# Side-chain replacements in a minibinder against profilin

The target is profilin from the Elliptochloris clade.

Target sequence: MAEPSEQIGTTESSTNSTVAAGAQQKLSDCSRVLVFDSSGHVLHSTFVVRRDELPALASCVGDRDTAVRNGLVVEGQHFEVHRHHPPLVYGRGSLGLAPEFSEGAAVCAVDRGPAGLPVYAIVTYRMPHVSARVVPLLQEFCREYLQG

Starting minibinder: SDEEYEEFEEEVEKSFEIFGFSKDEKKDFLEDQKSAMELMINKPNTSEEVKEKLKTQLKVVNKKLKELQ

The two are predicted to dock like this:
């Protein structure tokens, strides 16, 4: 009677579409958005992911000393950590010779995402968008779209 | 504008709640934001629209810093 192809529940594609819609709704002012899980699966990204950057981004919330020492790296761009306050970390691009190109970066960790794995959301944002504005939006996005 | 001021003030208060900051941590957070805003405001190639928005936000930051003294 029942076919092996019964109704399919939430799939990876459906989850990714929901995450992308949430990012468009909540994080549209961010220059970059990346969402990935602890297995290295990318749920959403607005840029070409450099996979060698994912382990440090995944560990930064739980490892303050390494995060502060090494900073955050997104698309090869380095951000100095200014606040480490789990589940949130934020920083700003290294102060160099071009402060007009300064960007903020923030990471939020979710212990149990849609697949039951830890999930990490990363954003970068340019002025006039500052951490005081973006971090609440990032947290709301994680709560609304990434909690399992 | 008055709307930007009020909206940004609410967002700052939300950030304080999200981070669970102590008084000293609120001050450090606000000074961080202030430094970034002042850098952008002082750049000659920042558009006037962006400068005005940041000046409004900076009024909120300065008010909050004064309240924490």
């Amino acid at each position: 009677m029942a076919e092996p192809s019964e109704q399919i529940g939430t799939t990876e594609s459906s989850t990714n579409s929901t995450v992308a819609a949430g990012a468009q709704q909540k994080l549209s002012d961010c220059s970059r958005v990346l969402v990935f899980d602890s297995s290295g699966h990318v749920l959403h990204s607005t840029f070409v992911v450099r996979r060698d950057e994912l382990p440090a981004l995944a560990s930064c919330v739980g490892d303050r000393d390494t995060a502060v020492r090494n900073g955050l790296v997104v698309e090869g761009q380095h951000f100095e950590v200014h606040r480490h306050h789990p589940p949130l970390v934020y920083g700003r691009g290294s102060l160099g010779l071009a402060p007009e190109f300064s960007e903020g970066a923030a990471v939020c960790a979710v212990d149990r995402g849609p697949a039951g794995l830890p999930v990490y959301a990363i954003v970068t944002y340019r002025m006039p968008h500052v951490s005081a504005r973006v971090v609440p939006l990032l947290q709301e996005f994680c709560r609304e779209y990434l909690q399992g | 504008s008055d709307e930007e001021y009020e909206e940004f003030e609410e967002e700052v208060e939300k950030s304080f709640e999200i981070f669970g900051f102590s008084k000293d941590e609120k001050k450090d957070f606000l000074e961080d934001q202030k430094s970034a805003m002042e850098l952008m405001i002082n750049k000659p190639n920042t558009s006037e629209e962006v400068k005005e928005k940041l000046k409004t936000q900076l009024k909120v930051v300065n008010k909050k810093l004064k309240e924490l003294q």

Nothing here was tested at the bench: all structures and effects on binding are computed predictions.

## Trial 1: K53→F

The binder's K53, in helix 3, rests against the target's P128. Replacing it with phenylalanine is predicted to be deleterious. The variant cannot be placed reliably on the target, so there are no contacts to explain why. Aromatic rings often stack well on proline, but that general tendency is not enough here, and the starting design stays in the lead.

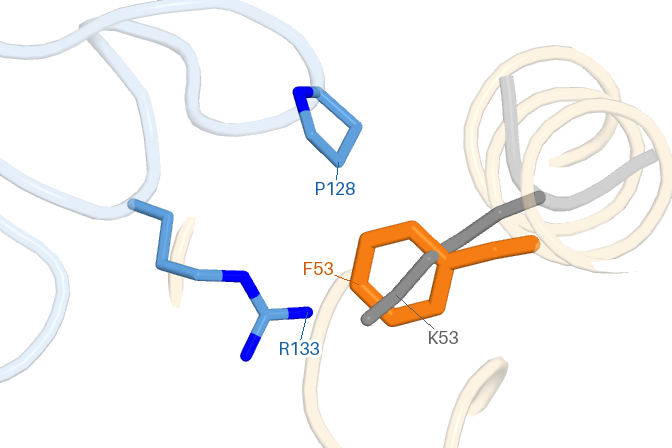
K53→F near target P128 and R133, with the old side chain in gray, the new one in orange and target residues in blue. These views use one predicted model apiece and draw its polar contacts as dashes; the discussion ignores those that don't recur across predictions.

## Trial 2: V50→D

V50, one turn earlier in the binder's helix 3, also touches target P128. Aspartate in its place is predicted to be neutral. D50 keeps that contact, while a hydrogen bond from binder D32 to target H82 disappears. The position seems to accept a short side chain whether charged or nonpolar, but the replacement is not kept.

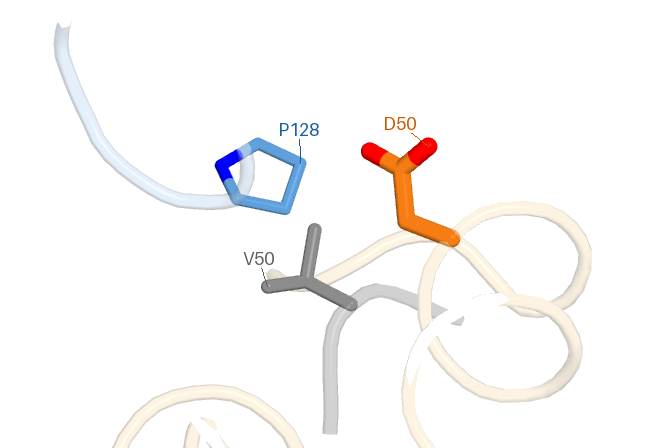
V50→D beside target P128.

## Trial 3: E4→Q, I18→M, D32→P and Q33→Y

In the binder's helix 1, E4 forms a salt bridge with target R133, and I18 lies against target P136 and Q139. In helix 2, D32 hydrogen-bonds to target H82, while Q33 touches target A132 and hydrogen-bonds to the backbone of S131 and A132.

Together, the four replacements underperform in silico and are dropped. No dependable bound structure emerges. Proline can disrupt a helix, and tyrosine is unlikely to reproduce glutamine's hydrogen bonds, but no single replacement can be blamed.

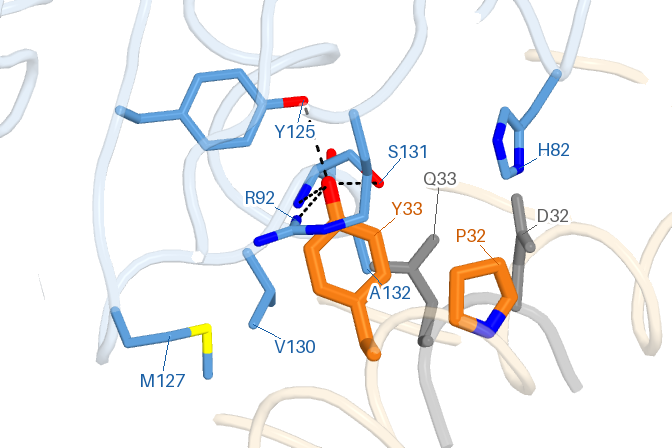
Q33→Y and D32→P with target H82, R92, Y125, M127, V130, S131 and A132.

## Trial 4: E11→L, V50→D, K53→F and L54→M

The binder's E11, in helix 1, lies along target R133 and forms a salt bridge with it. In helix 3, V50, K53 and L54 all touch target P128, and L54 also meets M127.

This combination is expected to enhance affinity greatly and becomes the best design so far, with all four replacements carried forward.

L11 contacts target R133, P136 and L137, a largely nonpolar surface if the arginine's carbon stem is included. Binder E7 now makes a salt bridge with R133. D50, F53 and M54 all touch target P128, F53 also reaches H129, and binder Q57 gains a hydrogen bond to the P128 backbone.

Better nonpolar coverage with charge pairing preserved is a plausible explanation, though the credit belongs to the set. Neither V50→D nor K53→F helps the starting design alone, so a replacement's value may depend on its companions.

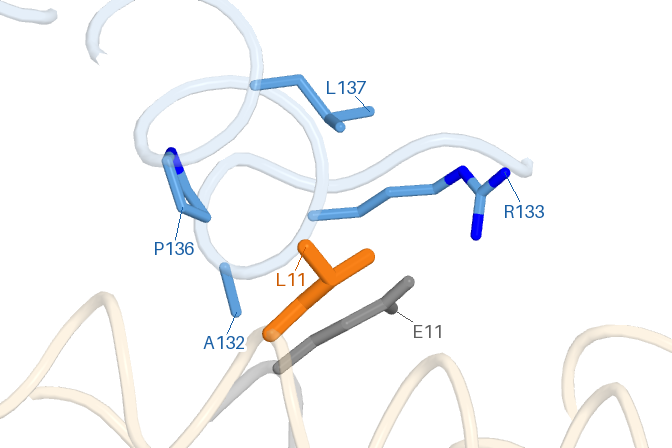
E11→L with target A132, R133, P136 and L137.

## Trial 5: F8→H, L39→Y, M40→Y and F53→W

F8, in the binder's helix 1, covers target V130, A132 and R133. In helix 2, L39 now has no consistent partner, and M40 touches target M127. F53 sits against target P128 and H129.

The variant ranks far worse and is set aside. Its position on the target is uncertain. A more polar ring at 8 or crowding by the three larger side chains could be responsible, but the trial cannot separate these.

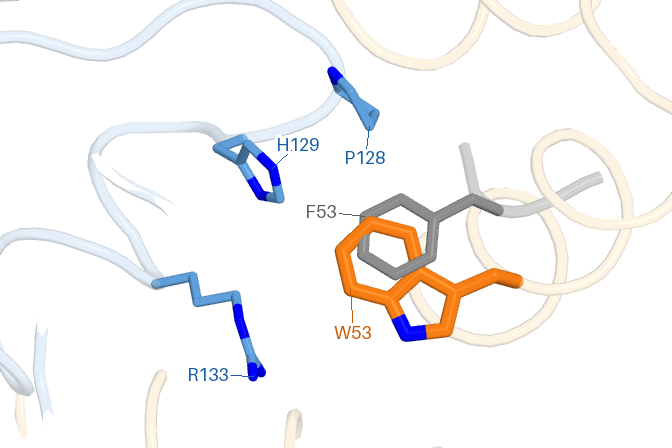
F53→W near target P128, H129 and R133.

## Trial 6: L11→H

The binder's L11 spans target R133, P136 and L137. Histidine here is expected to hurt badly, so leucine stays. H11 reaches the same residues, while binder K14 gains contact with target P136 and binder A36 loses target M127. A flat, polar ring probably suits this surface less well than leucine does: touching the same neighbors does not guarantee the same fit.

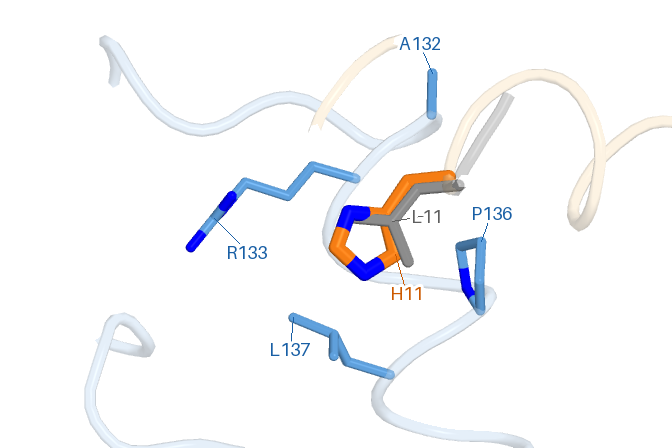
L11→H with target A132, R133, P136 and L137.

## Trial 7: K43→R

K43, in a binder loop, only grazes target E100. With arginine, the predicted ranking is essentially unchanged, and lysine is retained. R43 leans on E100 and forms a salt bridge with it, and binder M40 also reaches E100. A charge pair between two loops may gain little once the costs of shedding water and restricting motion are paid.

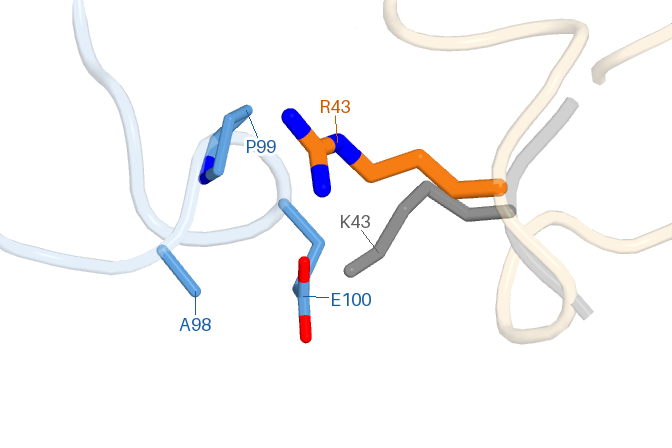
K43→R near target A98, P99 and E100.

## Trial 8: M37→I

The binder's M37, in helix 2, contacts target V130. Isoleucine outperforms it in silico, and this variant becomes the best design so far.

I37 itself hardly reaches V130. Elsewhere, binder Q33 adds a hydrogen bond to target S131, and binder M54 gains contact with target M127 as binder A36 loses it. The benefit may be indirect, with a shorter, stiffer side chain letting its neighbors settle more favorably.

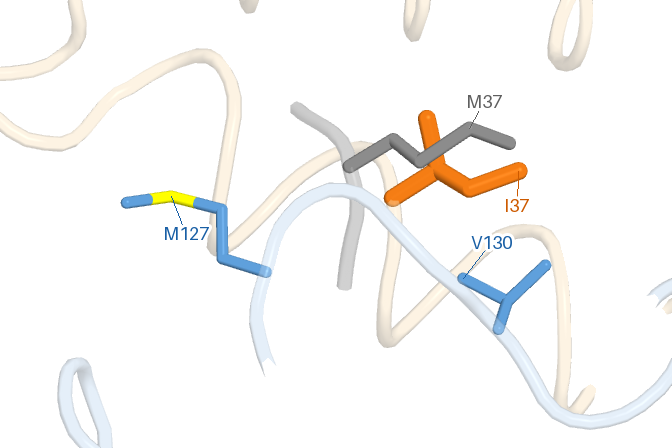
M37→I near target M127 and V130.

## Trial 9: D50→I

The binder's D50 sits against target P128. Isoleucine is expected to reduce affinity sharply and is not adopted. I50 only brushes the proline, and binder F53 loses contact with target H129.

Valine and aspartate rank alike in trial 2, so a simple need for negative charge is doubtful. The larger isoleucine may instead disturb how helix 3 meets this loop, although the surrounding sequence also differs between the trials.

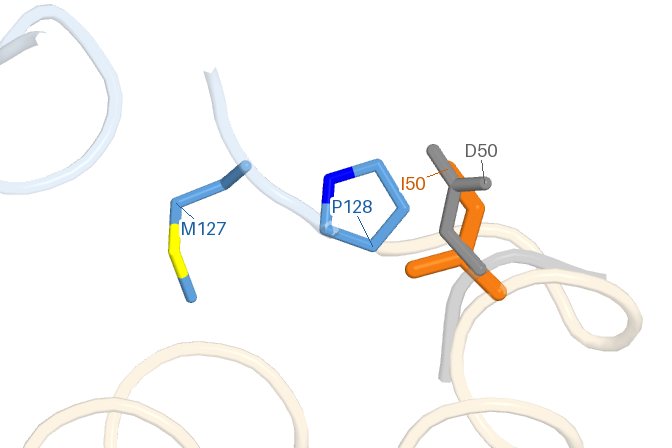
D50→I beside target M127 and P128.

## Trial 10: L11→V

This replacement shortens the binder side chain that contacts target R133, P136 and L137. It is predicted to be strongly deleterious, and L11 remains.

V11 reaches only R133. Binder D32 gains hydrogen bonds to target H82 and Y90, and binder Q33 gains one to Y90, but Q33 loses its added bond to S131 and binder F53 loses target H129. Valine is probably too short to cover the patch, and the new polar contacts do not appear to compensate.

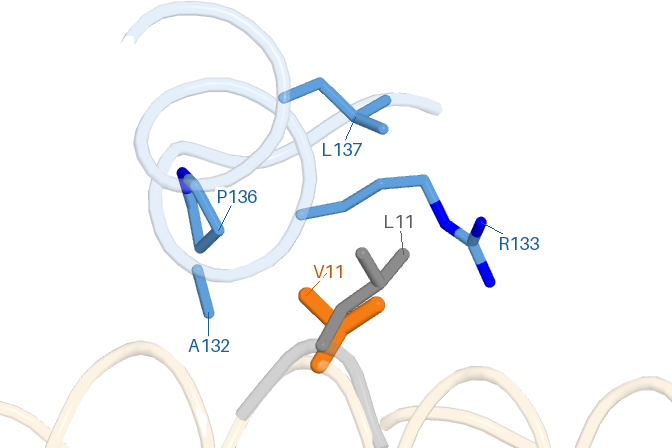
L11→V with target A132, R133, P136 and L137.

## Trial 11: M40→K

The binder's M40 now touches target M127 and V130. Lysine makes no appreciable difference in silico, so methionine is kept. K40 holds the M127 contact but not V130, while binder Q33 loses its added bond to target S131 and binder M54 loses M127. Lysine's carbon chain can probably stand in for methionine while its charged tip stays in water.

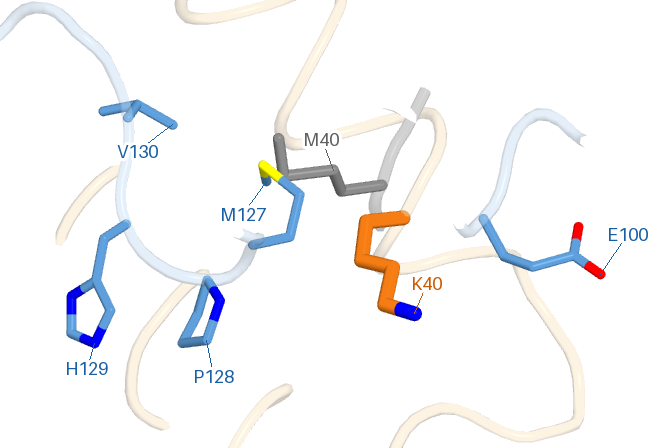
M40→K with target E100, M127, P128, H129 and V130.

## Trial 12: F8→G

Glycine removes the binder ring that covers target V130, A132 and R133. The variant underperforms by a wide margin in silico and is discarded. It yields no trustworthy bound arrangement. Since nothing else is replaced, F8 appears important, probably for its nonpolar coverage, though glycine may also destabilize helix 1.

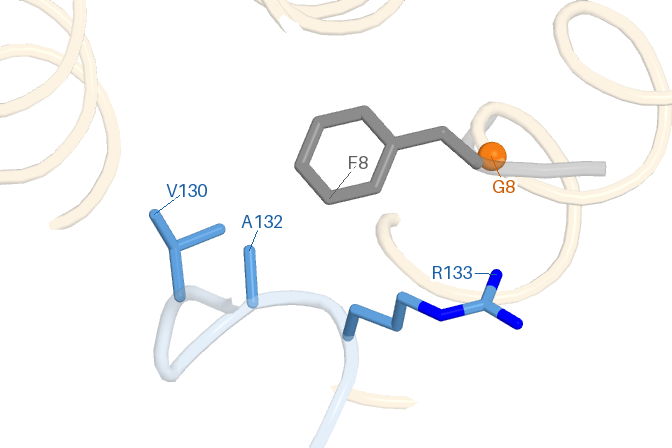
F8→G near target V130, A132 and R133.

## Trial 13: L11→M

Methionine takes the place of binder L11 against target R133, P136 and L137. The result ranks worse, though less severely than with histidine or valine, and leucine is retained.

M11 keeps the same partners, while binder K14 no longer lies against target E140. Methionine offers reach and nonpolar character, but leucine's branched, less flexible shape may fit more snugly.

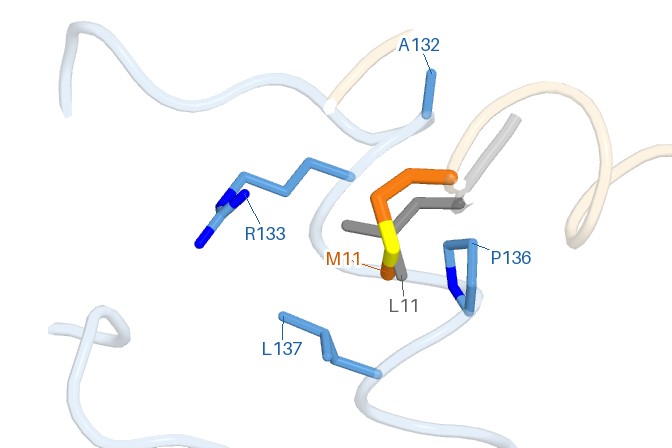
L11→M with target A132, R133, P136 and L137.

## Trial 14: F8→S, E25→F, D28→E and Q33→K

The binder's F8 contacts target V130, A132 and R133. In helix 2, E25 and D28 have no persistent target partners, while Q33 touches target A132 and hydrogen-bonds to S131 and A132.

The set is expected to hurt considerably and is not carried forward. No reliable complex is predicted. Losing the ring at 8 would fit trial 12, but lysine also cannot accept hydrogen bonds as glutamine can, and the individual effects remain unresolved.

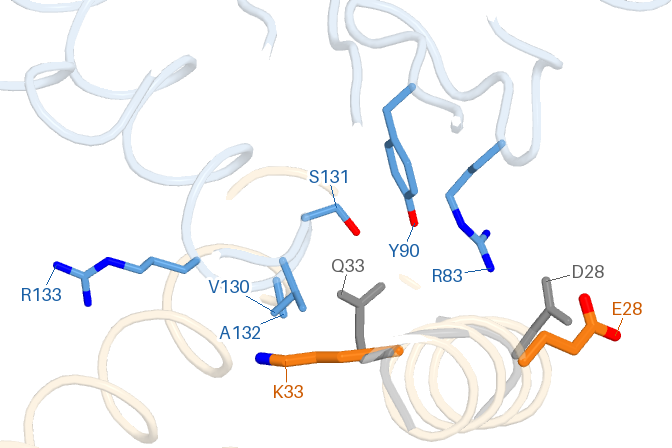
Q33→K and D28→E, laid onto the earlier design's pose, with target R83, Y90, V130, S131, A132 and R133.

## Trial 15: F8→E

Here a negative charge replaces the binder ring lying on target V130, A132 and R133. Predicted affinity falls steeply, so F8 stays.

E8 forms a salt bridge with R133, but the ring's packing is gone. Binder E7 loses its own bridge to R133, and binder Q57 loses its bond to the target P128 backbone. In effect, one salt bridge displaces another, which probably cannot repay the lost nonpolar coverage.

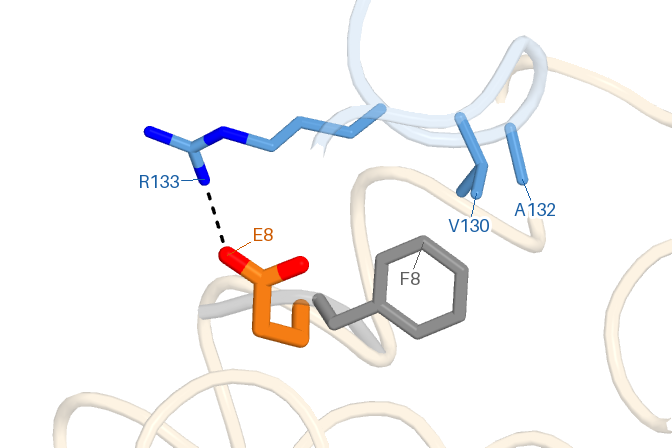
F8→E with target V130, A132 and R133.

## Trial 16: F21→H

F21, in the loop after the binder's helix 1, leans on target R83. Histidine is predicted to be beneficial, and the variant becomes the best design so far.

H21 makes no lasting target contact. However, the backbone of binder D28 now hydrogen-bonds to R83, and binder I18 gains target L88 and V135 as binder F19 gives up L88. The smaller, more polar ring may leave R83 room to engage helix 2.

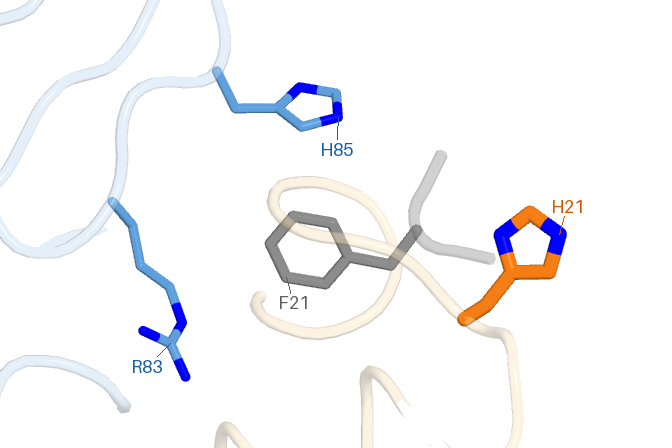
F21→H near target R83 and H85.

## Trial 17: F19→Q

The binder's F19, in helix 1, nestles among target R83, H85, Y90 and V135. Glutamine is predicted to be neutral and is not kept.

Q19 hydrogen-bonds to R83, H85 and Y90. Binder I18 trades target V135 for H85, binder D28 loses its backbone bond to R83, and binder F29 loses target Y90. These target side chains offer both flat faces and polar groups, so hydrogen bonding may roughly offset the lost packing.

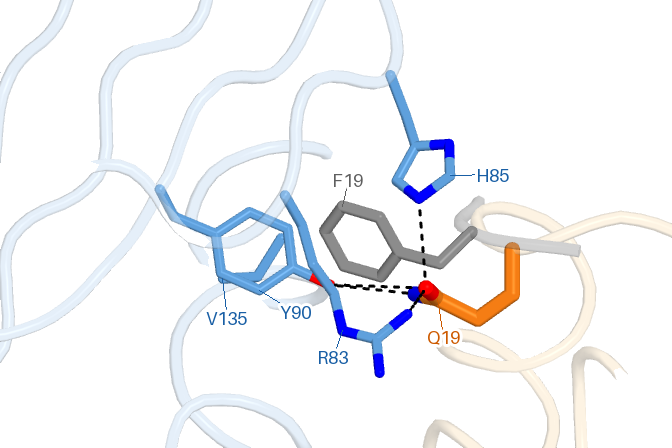
F19→Q with target R83, H85, Y90 and V135.

## The final design

The best design overall comes from trial 16 and carries E11→L, F21→H, M37→I, V50→D, K53→F and L54→M. It ranks far better in silico than the start, and its interface is predicted with confidence.

Final sequence: SDEEYEEFEELVEKSFEIFGHSKDEKKDFLEDQKSAIELMINKPNTSEEDKEFMKTQLKVVNKKLKELQ

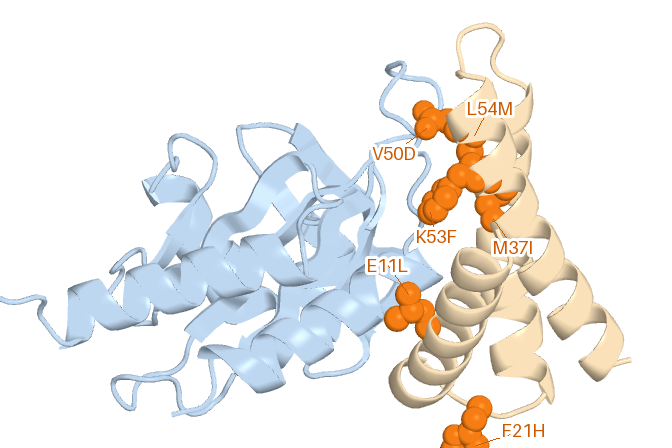
The final complex, with the target in pale blue, the binder in pale orange and side chains that differ from the start as orange spheres.

## What this target wants from a binder

The predictions favor nonpolar coverage of the target surface from V130 to L137. Binder F8 and L11 have the clearest support: position 8 favors its aromatic ring over glycine or glutamate, and position 11 favors leucine over histidine, valine or methionine. Binder I18 extends this coverage, and F19 and F29 meet target R83 and Y90, though glutamine serves about equally at 19.

Around target P128, the favored arrangement is a short residue at binder position 50 with F53 and M54, a combination adopted alongside L11. Isoleucine at 37 and histidine at 21 are preferred despite little direct contact, while positions 40 and 43 tolerate the long, positively charged replacements tried.

Polar contacts complete the modelled interface. Binder S15, Q33 and Q57 hydrogen-bond to the target backbone, E7 pairs with target R133, K14 with target E140, and D28 and D32 with target R83. None of these binder residues is tested alone.

The predictions argue against giving up packing at 8 or 11, placing isoleucine at 50, or assuming that an extra salt bridge improves a design.